The target was a CopZ family metallochaperone from Lamprocystis.

Target sequence: MSIELKVTGMTCQHCARAVSRALASVPGVEGAAVKLETGMALIEGQVPAEPLIRAVVDAGYQAELFVPD

Starting binder: SKRVLKRAERLRKKMMKLYKKVIDLAQEGSPKARKELKKLKKTFERTFSNLKKVIKNLSKKARQKMNRKANIMFDAAMLQFDEDDD

Modelled complex:
């Protein structure tokens, strides 16, 4: 099970790593990968979007659910 | 087919497990961690290559979704391997 988020506010590799680690700390997350260039994040695990978005906001960034069409 | 999709999903999950190790080693930053990152890069790239081969056998729509997810992980990992700028 995976969820994708669009993350904004990141300016460097350290920011993307921080977001990845913040997402990975949410209970139920098996892993989180964050691409700095586009702001796209892939989260593996059976986890609702709300705690994931909150974790990104708490880290100092912004996130919204990505819904591919 | 269901067999092809299951194999692709298994490889995607393997890549994410490898990515977790990439993040942990990149954060540590020790000489031992950097040596391990070089080894992990080879394994990660091999796993990505295998996934791309399997993805080609998926339906067009499933292939597009799986490629997007795989590319996120790959691009994110490559930045971690090249963090030492100069």
């Amino acid at each position: 099970m995976s969820i994708e988020l669009k993350v904004t506010g990141m300016t460097c590799q350290h920011c993307a790593r921080a977001v990845s680690r913040a997402l990975a700390s949410v209970p139920g997350v098996e892993g989180a990968a964050v691409k700095l260039e586009t702001g796209m994040a892939l989260i593996e695990g059976q986890v609702p979007a709300e705690p994931l978005i909150r974790a990104v906001v708490d880290a100092g960034y912004q996130a919204e659910l990505f819904v591919p069409d | 087919s269901k067999r092809v999709l299951k194999r692709a999903e298994r490889l995607r999950k393997k890549m994410m497990k490898l990515y977790k190790k990439v993040i942990d080693l990149a954060q540590e930053g020790s000489p031992k961690a950097r040596k391990e990152l070089k080894k992990l890069k080879k394994t990660f790239e091999r796993t990505f290559s295998n996934l791309k081969k399997v993805i080609k056998n998926l339906s067009k729509k499933a292939r597009q979704k799986m490629n997007r997810k795989a590319n996120i992980m790959f691009d994110a990992a490559m930045l971690q391997f090249d963090e030492d700028d100069d």

All structures here were modeled, and every effect on binding is a prediction drawn from them, not a measurement.

Round 1 made R12M and K21R in the binder's first helix. R12 had formed a salt bridge with target E44, while K21 had no stable contact. The pair was flagged as probably much looser than the parent, the best design so far. M12 only grazed target E44, R21 of the binder found no partner, and binder M16 and I72 lost some packing. Leaving the target's acid without a compensating charge may have contributed.

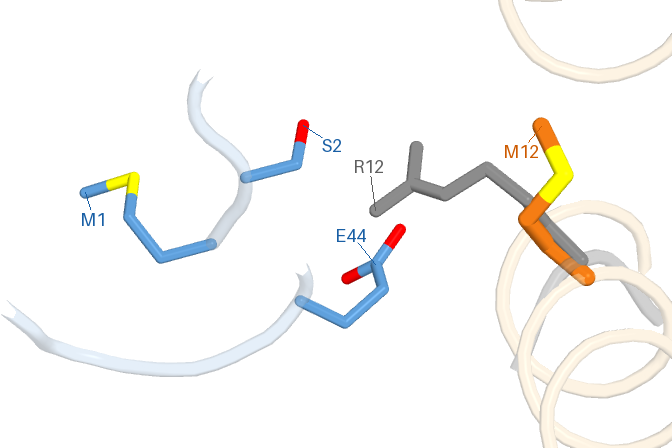
R12M near target M1, S2 and E44, with the old side chain gray, the new one orange and target residues blue. Only one of the repeated predictions is pictured each time, with dashes for its possible hydrogen bonds; the discussion ignores those that don't recur across predictions.

Round 2 made Y19H and Q27E in helix 1. Y19 had rested on target A32 and A33, and Q27 on target R17 and R21. Carrying both, the modeled complex appeared less stable than the parent. H19 hydrogen-bonded to the target's A32 backbone but packed only on A33, and E27 scarcely reached R21. A smaller, more polar ring may cover these alanines less well.

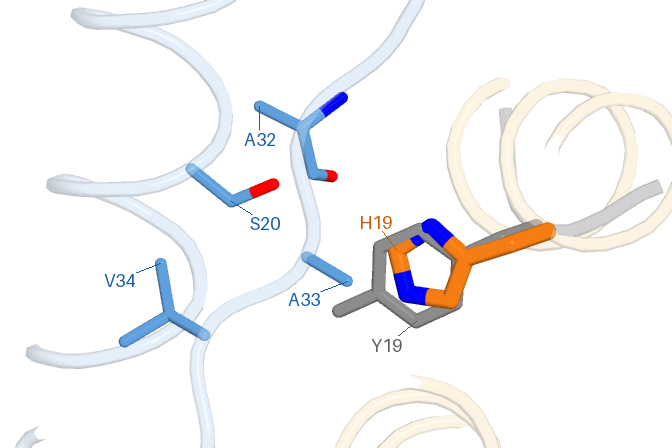
Y19H beside target S20, A32, A33 and V34.

Round 3 paired Q27E with K2R, at a helix 1 position lacking steady contact. With these introduced, predicted affinity held about steady, and the parent was kept. Binder R2 remained unengaged, while E27 lay against target R21 and formed a salt bridge without evident gain. This tolerance made Y19H the likelier cost in round 2.

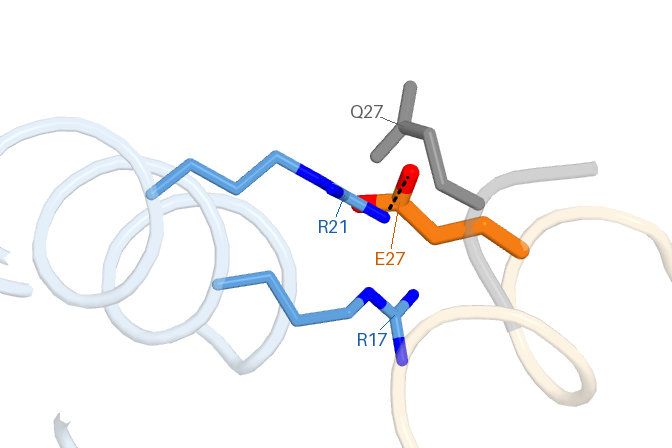
Q27E with target R17 and R21.

Round 4 made K20H and D24W in helix 1. K20 had leaned on target G31, and D24 had paired with target R21. The design was flagged as probably looser than the parent. H20 stayed on target G31 and added a hydrogen bond to the A32 backbone, but W24 made no lasting contact. Losing the charge pair plausibly outweighed the new bond.

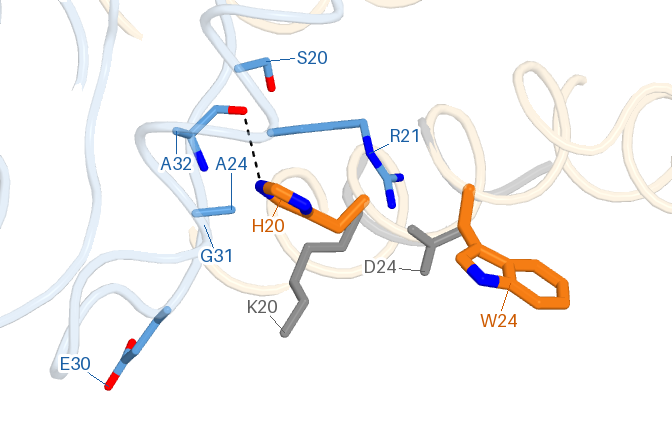
K20H and D24W with target S20, R21, A24, E30, G31 and A32.

Round 5 made Y19F and D24K, changing the ring over target A32 and A33 and the acid opposite target R21. Carrying these, the complex was predicted to be less stable than the parent. F19 touched only target A33, K24 had no partner, and binder I23 and Q80 both let go of target R17. A lysine facing this arginine-rich helix seemed a likely liability, though its effect was not isolated.

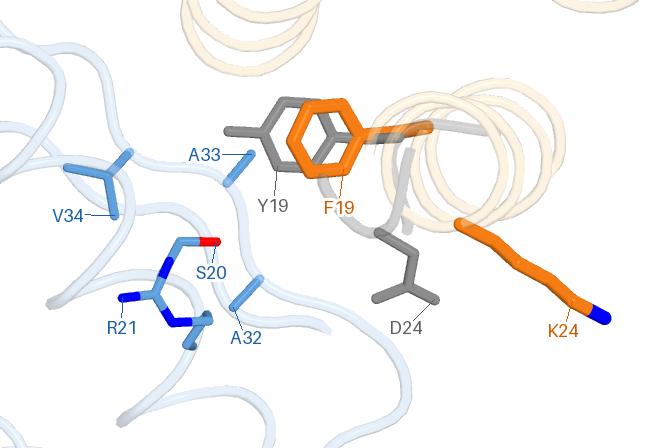
Y19F and D24K with target S20, R21, A32, A33 and V34.

Round 6 combined R12A, at the bridge to target E44, with Q80H in helix 3, where glutamine had hydrogen-bonded to target R17. With these introduced, computed affinity was essentially unchanged, and the parent stayed. A12 made no contact, but binder K69 took over the bridge to target E44. H80 kept the bond to target R17 and also packed against it. Either gain might have offset the missing arginine.

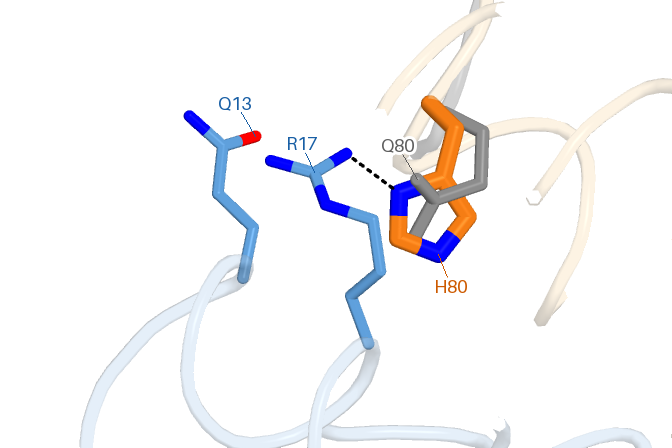
Q80H beside target Q13 and R17.

Round 7 made R12L and K69Y. R12 had paired with target E44, and K69, in helix 3, had hydrogen-bonded to target S2 and lain against L42. This was flagged as probably far looser than the parent. The binder could not be placed reliably, so no new contacts could be read. Both basic residues seen to pair with target E44 were gone, which offered a possible explanation.

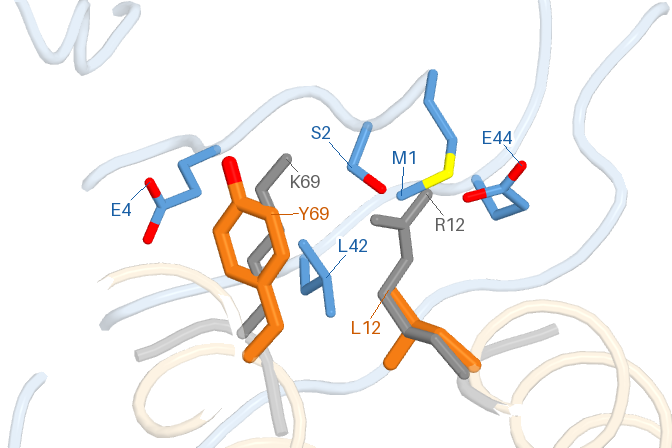
K69Y and R12L with target M1, S2, E4, L42 and E44.

Round 8 made A76F and E83Y in helix 3. A76 had sat against target V34, while E83 had touched target Q13 and formed a salt bridge with R17. Carrying both rings, the predicted complex appeared much less stable than the parent. Again no dependable binding position emerged. Phenylalanine may have been too large for a spot where alanine already reached the target strand, though E83Y could also have contributed.

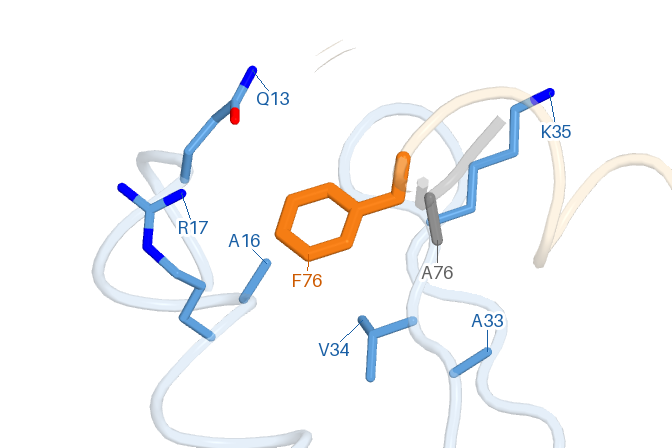
A76F with target Q13, A16, R17, A33, V34 and K35.

Round 9 made K20R and D82N. K20 had rested on target G31, and D82, in helix 3, had only brushed target Q13. With these introduced, predicted affinity rose, and the design became the parent. R20 hydrogen-bonded to the backbone of target V29 and E30, while N82 had no steady contact. Arginine's long reach and multiple donors probably suited the exposed carbonyls, although removing an acid may also have helped.

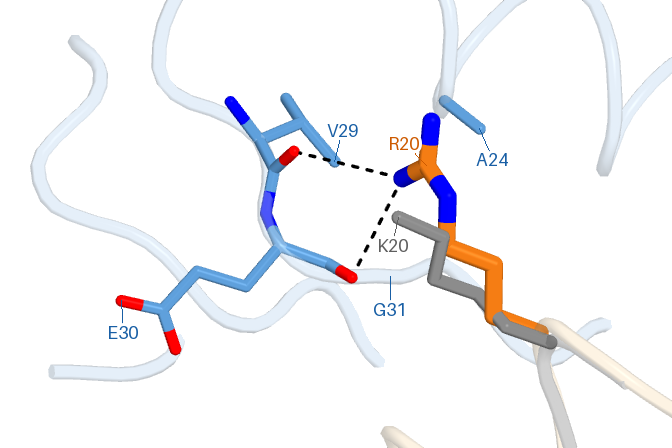
K20R with target A24, V29, E30 and G31.

Round 10 made Q27Y and M73F. Q27 had packed and hydrogen-bonded against target R21, and M73, in helix 3, had covered target A33 and L42. The pair was flagged as probably looser than the parent. Y27 spread along the target helix from H14 to R21, and F73 reached target G31, A32, A33, L42 and E44. Binder M16, however, lost its hold on target G31 through A33, suggesting that the phenyl ring had displaced a well-fitted neighbor.

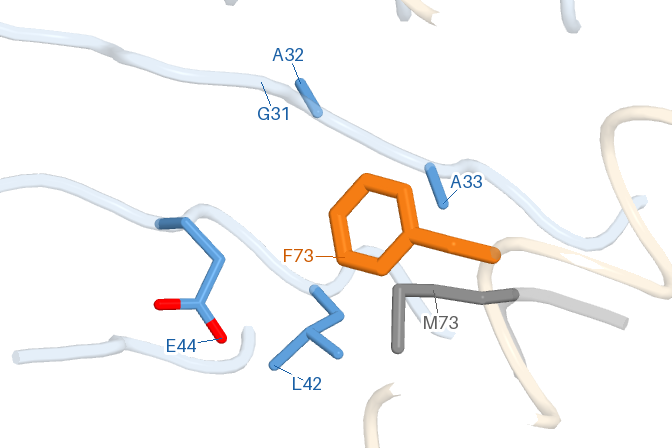
M73F with target G31, A32, A33, L42 and E44.

Round 11 made Y19F and M73L, at residues that had met over target A33, with Y19 also on A32 and M73 on L42. Carrying these, the modeled complex appeared more stable than the parent and replaced it. Both side chains kept their predecessors' contacts, and binder L79 gained target Q13. Dropping the hydroxyl or using a less flexible aliphatic chain may have suited this nonpolar patch. The result also pointed toward D24K as the cost in round 5.

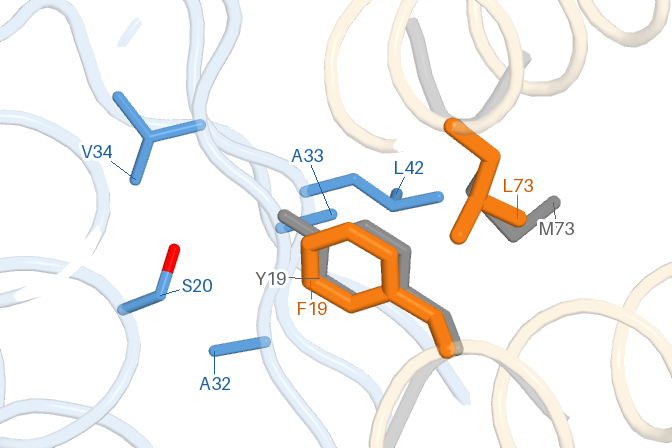
Y19F and M73L with target S20, A32, A33, V34 and L42.

Round 12 made K65D and D84A, at helix 3 positions without stable target contacts. With these introduced, computed affinity rose, and both were carried forward. A84 remained unengaged, and D65 lay near target E4, a pairing of like charges. Elsewhere, the hydrogen bond to target R17 shifted from binder Q27 to the backbone of binder A26. The contacts did not explain the gain.

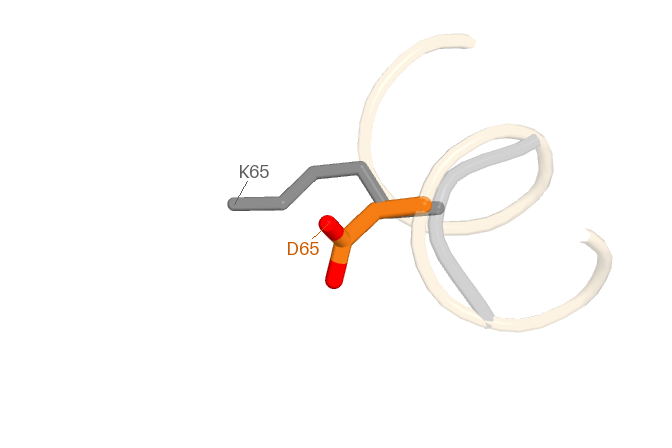
K65D, with no target residue close enough to be drawn.

Round 13 made F19Y and E83L. F19 had covered target A32 and A33, and E83 had hydrogen-bonded to target Q13 and paired with R17. The design was flagged as probably much looser than the parent. Y19 kept only target A33, and L83 hardly reached either former partner. Binder A26 lost its bond to target R17, and binder L79 left target Q13. The restored hydroxyl, a leucine among polar residues, or both may have been responsible.

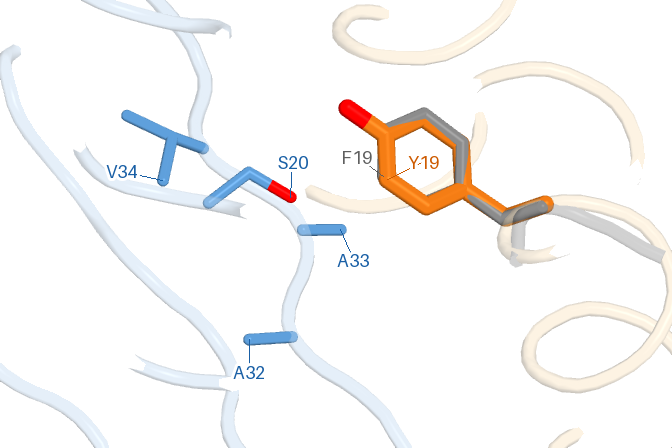
F19Y beside target S20, A32, A33 and V34.

Round 14 made M16H and Q27Y in helix 1. M16 had stretched across target G31, A32, A33, L42 and E44, and Q27 had rested on target R21. Carrying these, the complex was predicted to be far less stable than the parent. H16 missed both target alanines, and binder R20 lost its packing on target E30 and G31. Y27 lay on target R17 and R21. A rigid, polar ring probably filled the patch less well than methionine, though Q27Y had now appeared in both this setback and round 10.

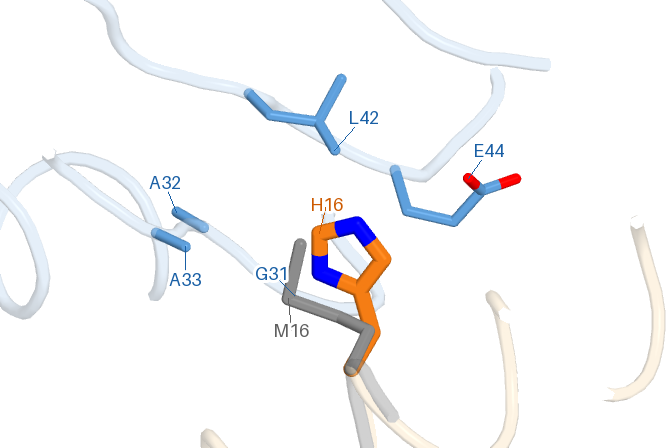
M16H with target G31, A32, A33, L42 and E44.

Round 15 made L73M and E83A. L73 had packed on target A33 and L42, and E83 had engaged target Q13 and R17. With these introduced, predicted affinity held roughly steady, and the parent remained. M73 made the same contacts as leucine, while A83 only packed on target Q13. The salt bridge from position 83 thus looked dispensable here, and F19 became the likelier source of the gain in round 11.

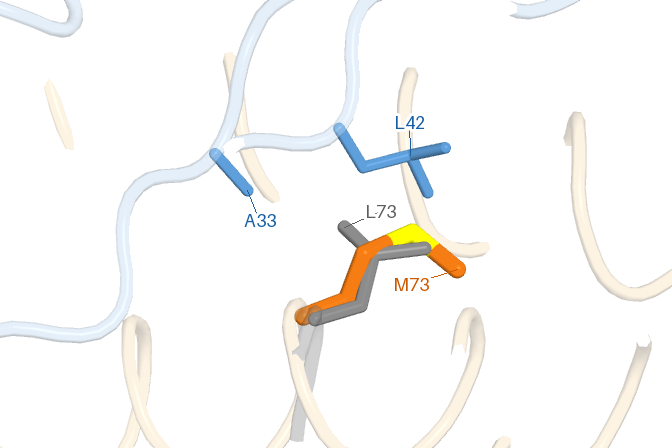
L73M against target A33 and L42.

Round 16 made R12S and A26S in helix 1. R12 had paired with target E44, and A26 had packed on target R17 and bonded to it through its backbone. This was flagged as probably far looser than the parent. Neither serine held a contact, and binder I23 came away from target R17 and R21. Helix 1 seemed to have loosened at both ends of its contact face, perhaps aided by serine's low helix propensity.

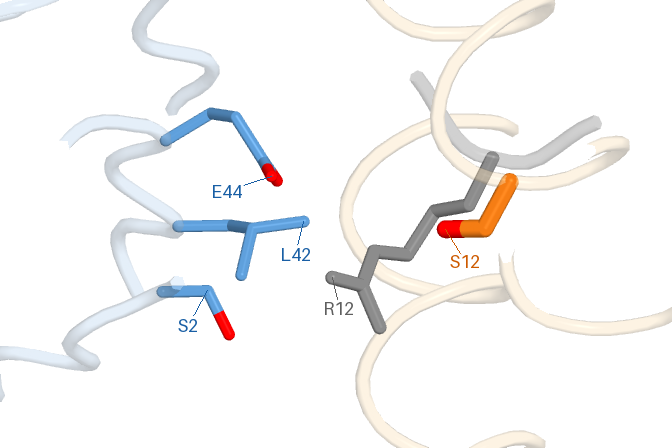
R12S near target S2, L42 and E44.

Round 17 made K13A and R68K. Binder K13, in helix 1, had only skimmed target M1 and E44, while R68, in helix 3, had paired with target E4 and packed on F66 and P68. Carrying these, the modeled complex appeared less stable than the parent. A13 made no contact, and K68 kept the salt bridge but lost the packing. Arginine's flat guanidinium group probably offered a surface that lysine could not replace.

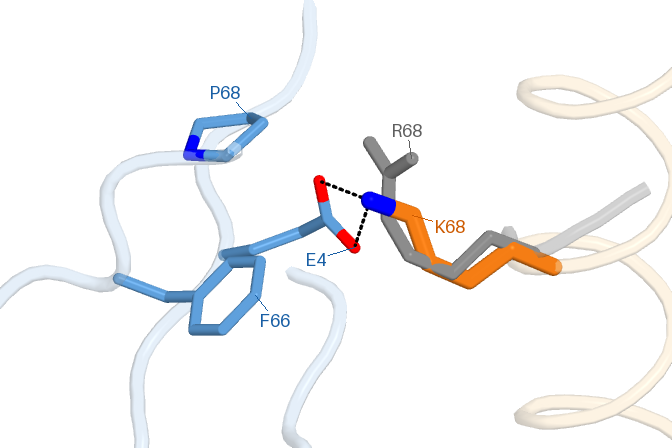
R68K with target E4, F66 and P68.

The best design was that of round 12, carrying Y19F, K20R, K65D, M73L, D82N and D84A. It was predicted to bind far better than the start, with a confidently modeled interface.

Final binder: SKRVLKRAERLRKKMMKLFRKVIDLAQEGSPKARKELKKLKKTFERTFSNLKKVIKNLSKKARQDMNRKANILFDAAMLQFNEADD

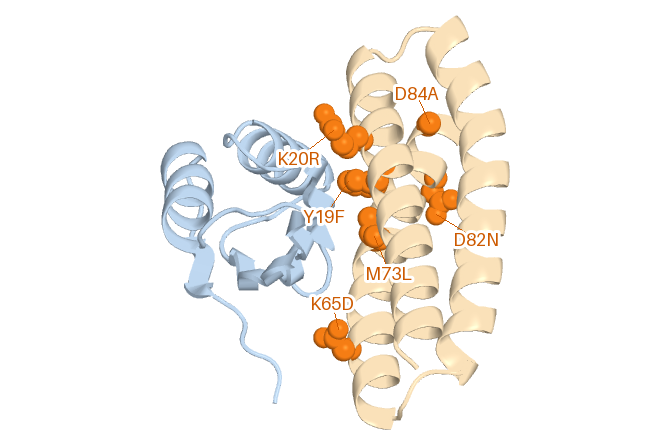
The final complex, with the target pale blue, the binder pale orange and side chains that differ from the start as orange spheres.

Overall, the predictions favored a closely fitted nonpolar center over the target's strands. Flexible M16, F19 and leucine or methionine at binder position 73 covered the patch around target A32, A33 and L42. Binder I72 lay on target M40 through L42, and the small A76 on target V34.

Around that center, they favored long basic side chains on the binder: R20 at the target's E30 backbone, R68 on target E4, F66 and P68, and a positive partner for target E44, normally R12, with K69 nearby at target S2. Binder D75 paired with target K35. Against the target's R17 and R21, the best design placed I23, a small A26 and polar Q27 and Q80. It also kept D24, although that salt bridge was no longer a steady contact.

The predictions disfavored designs with histidine at binder positions 16 or 19, bulky rings at 27, 73 or 76, lysine or tryptophan at 24, or no basic partner for target E44. Because substitutions always came in pairs, each of these preferences remained an inference.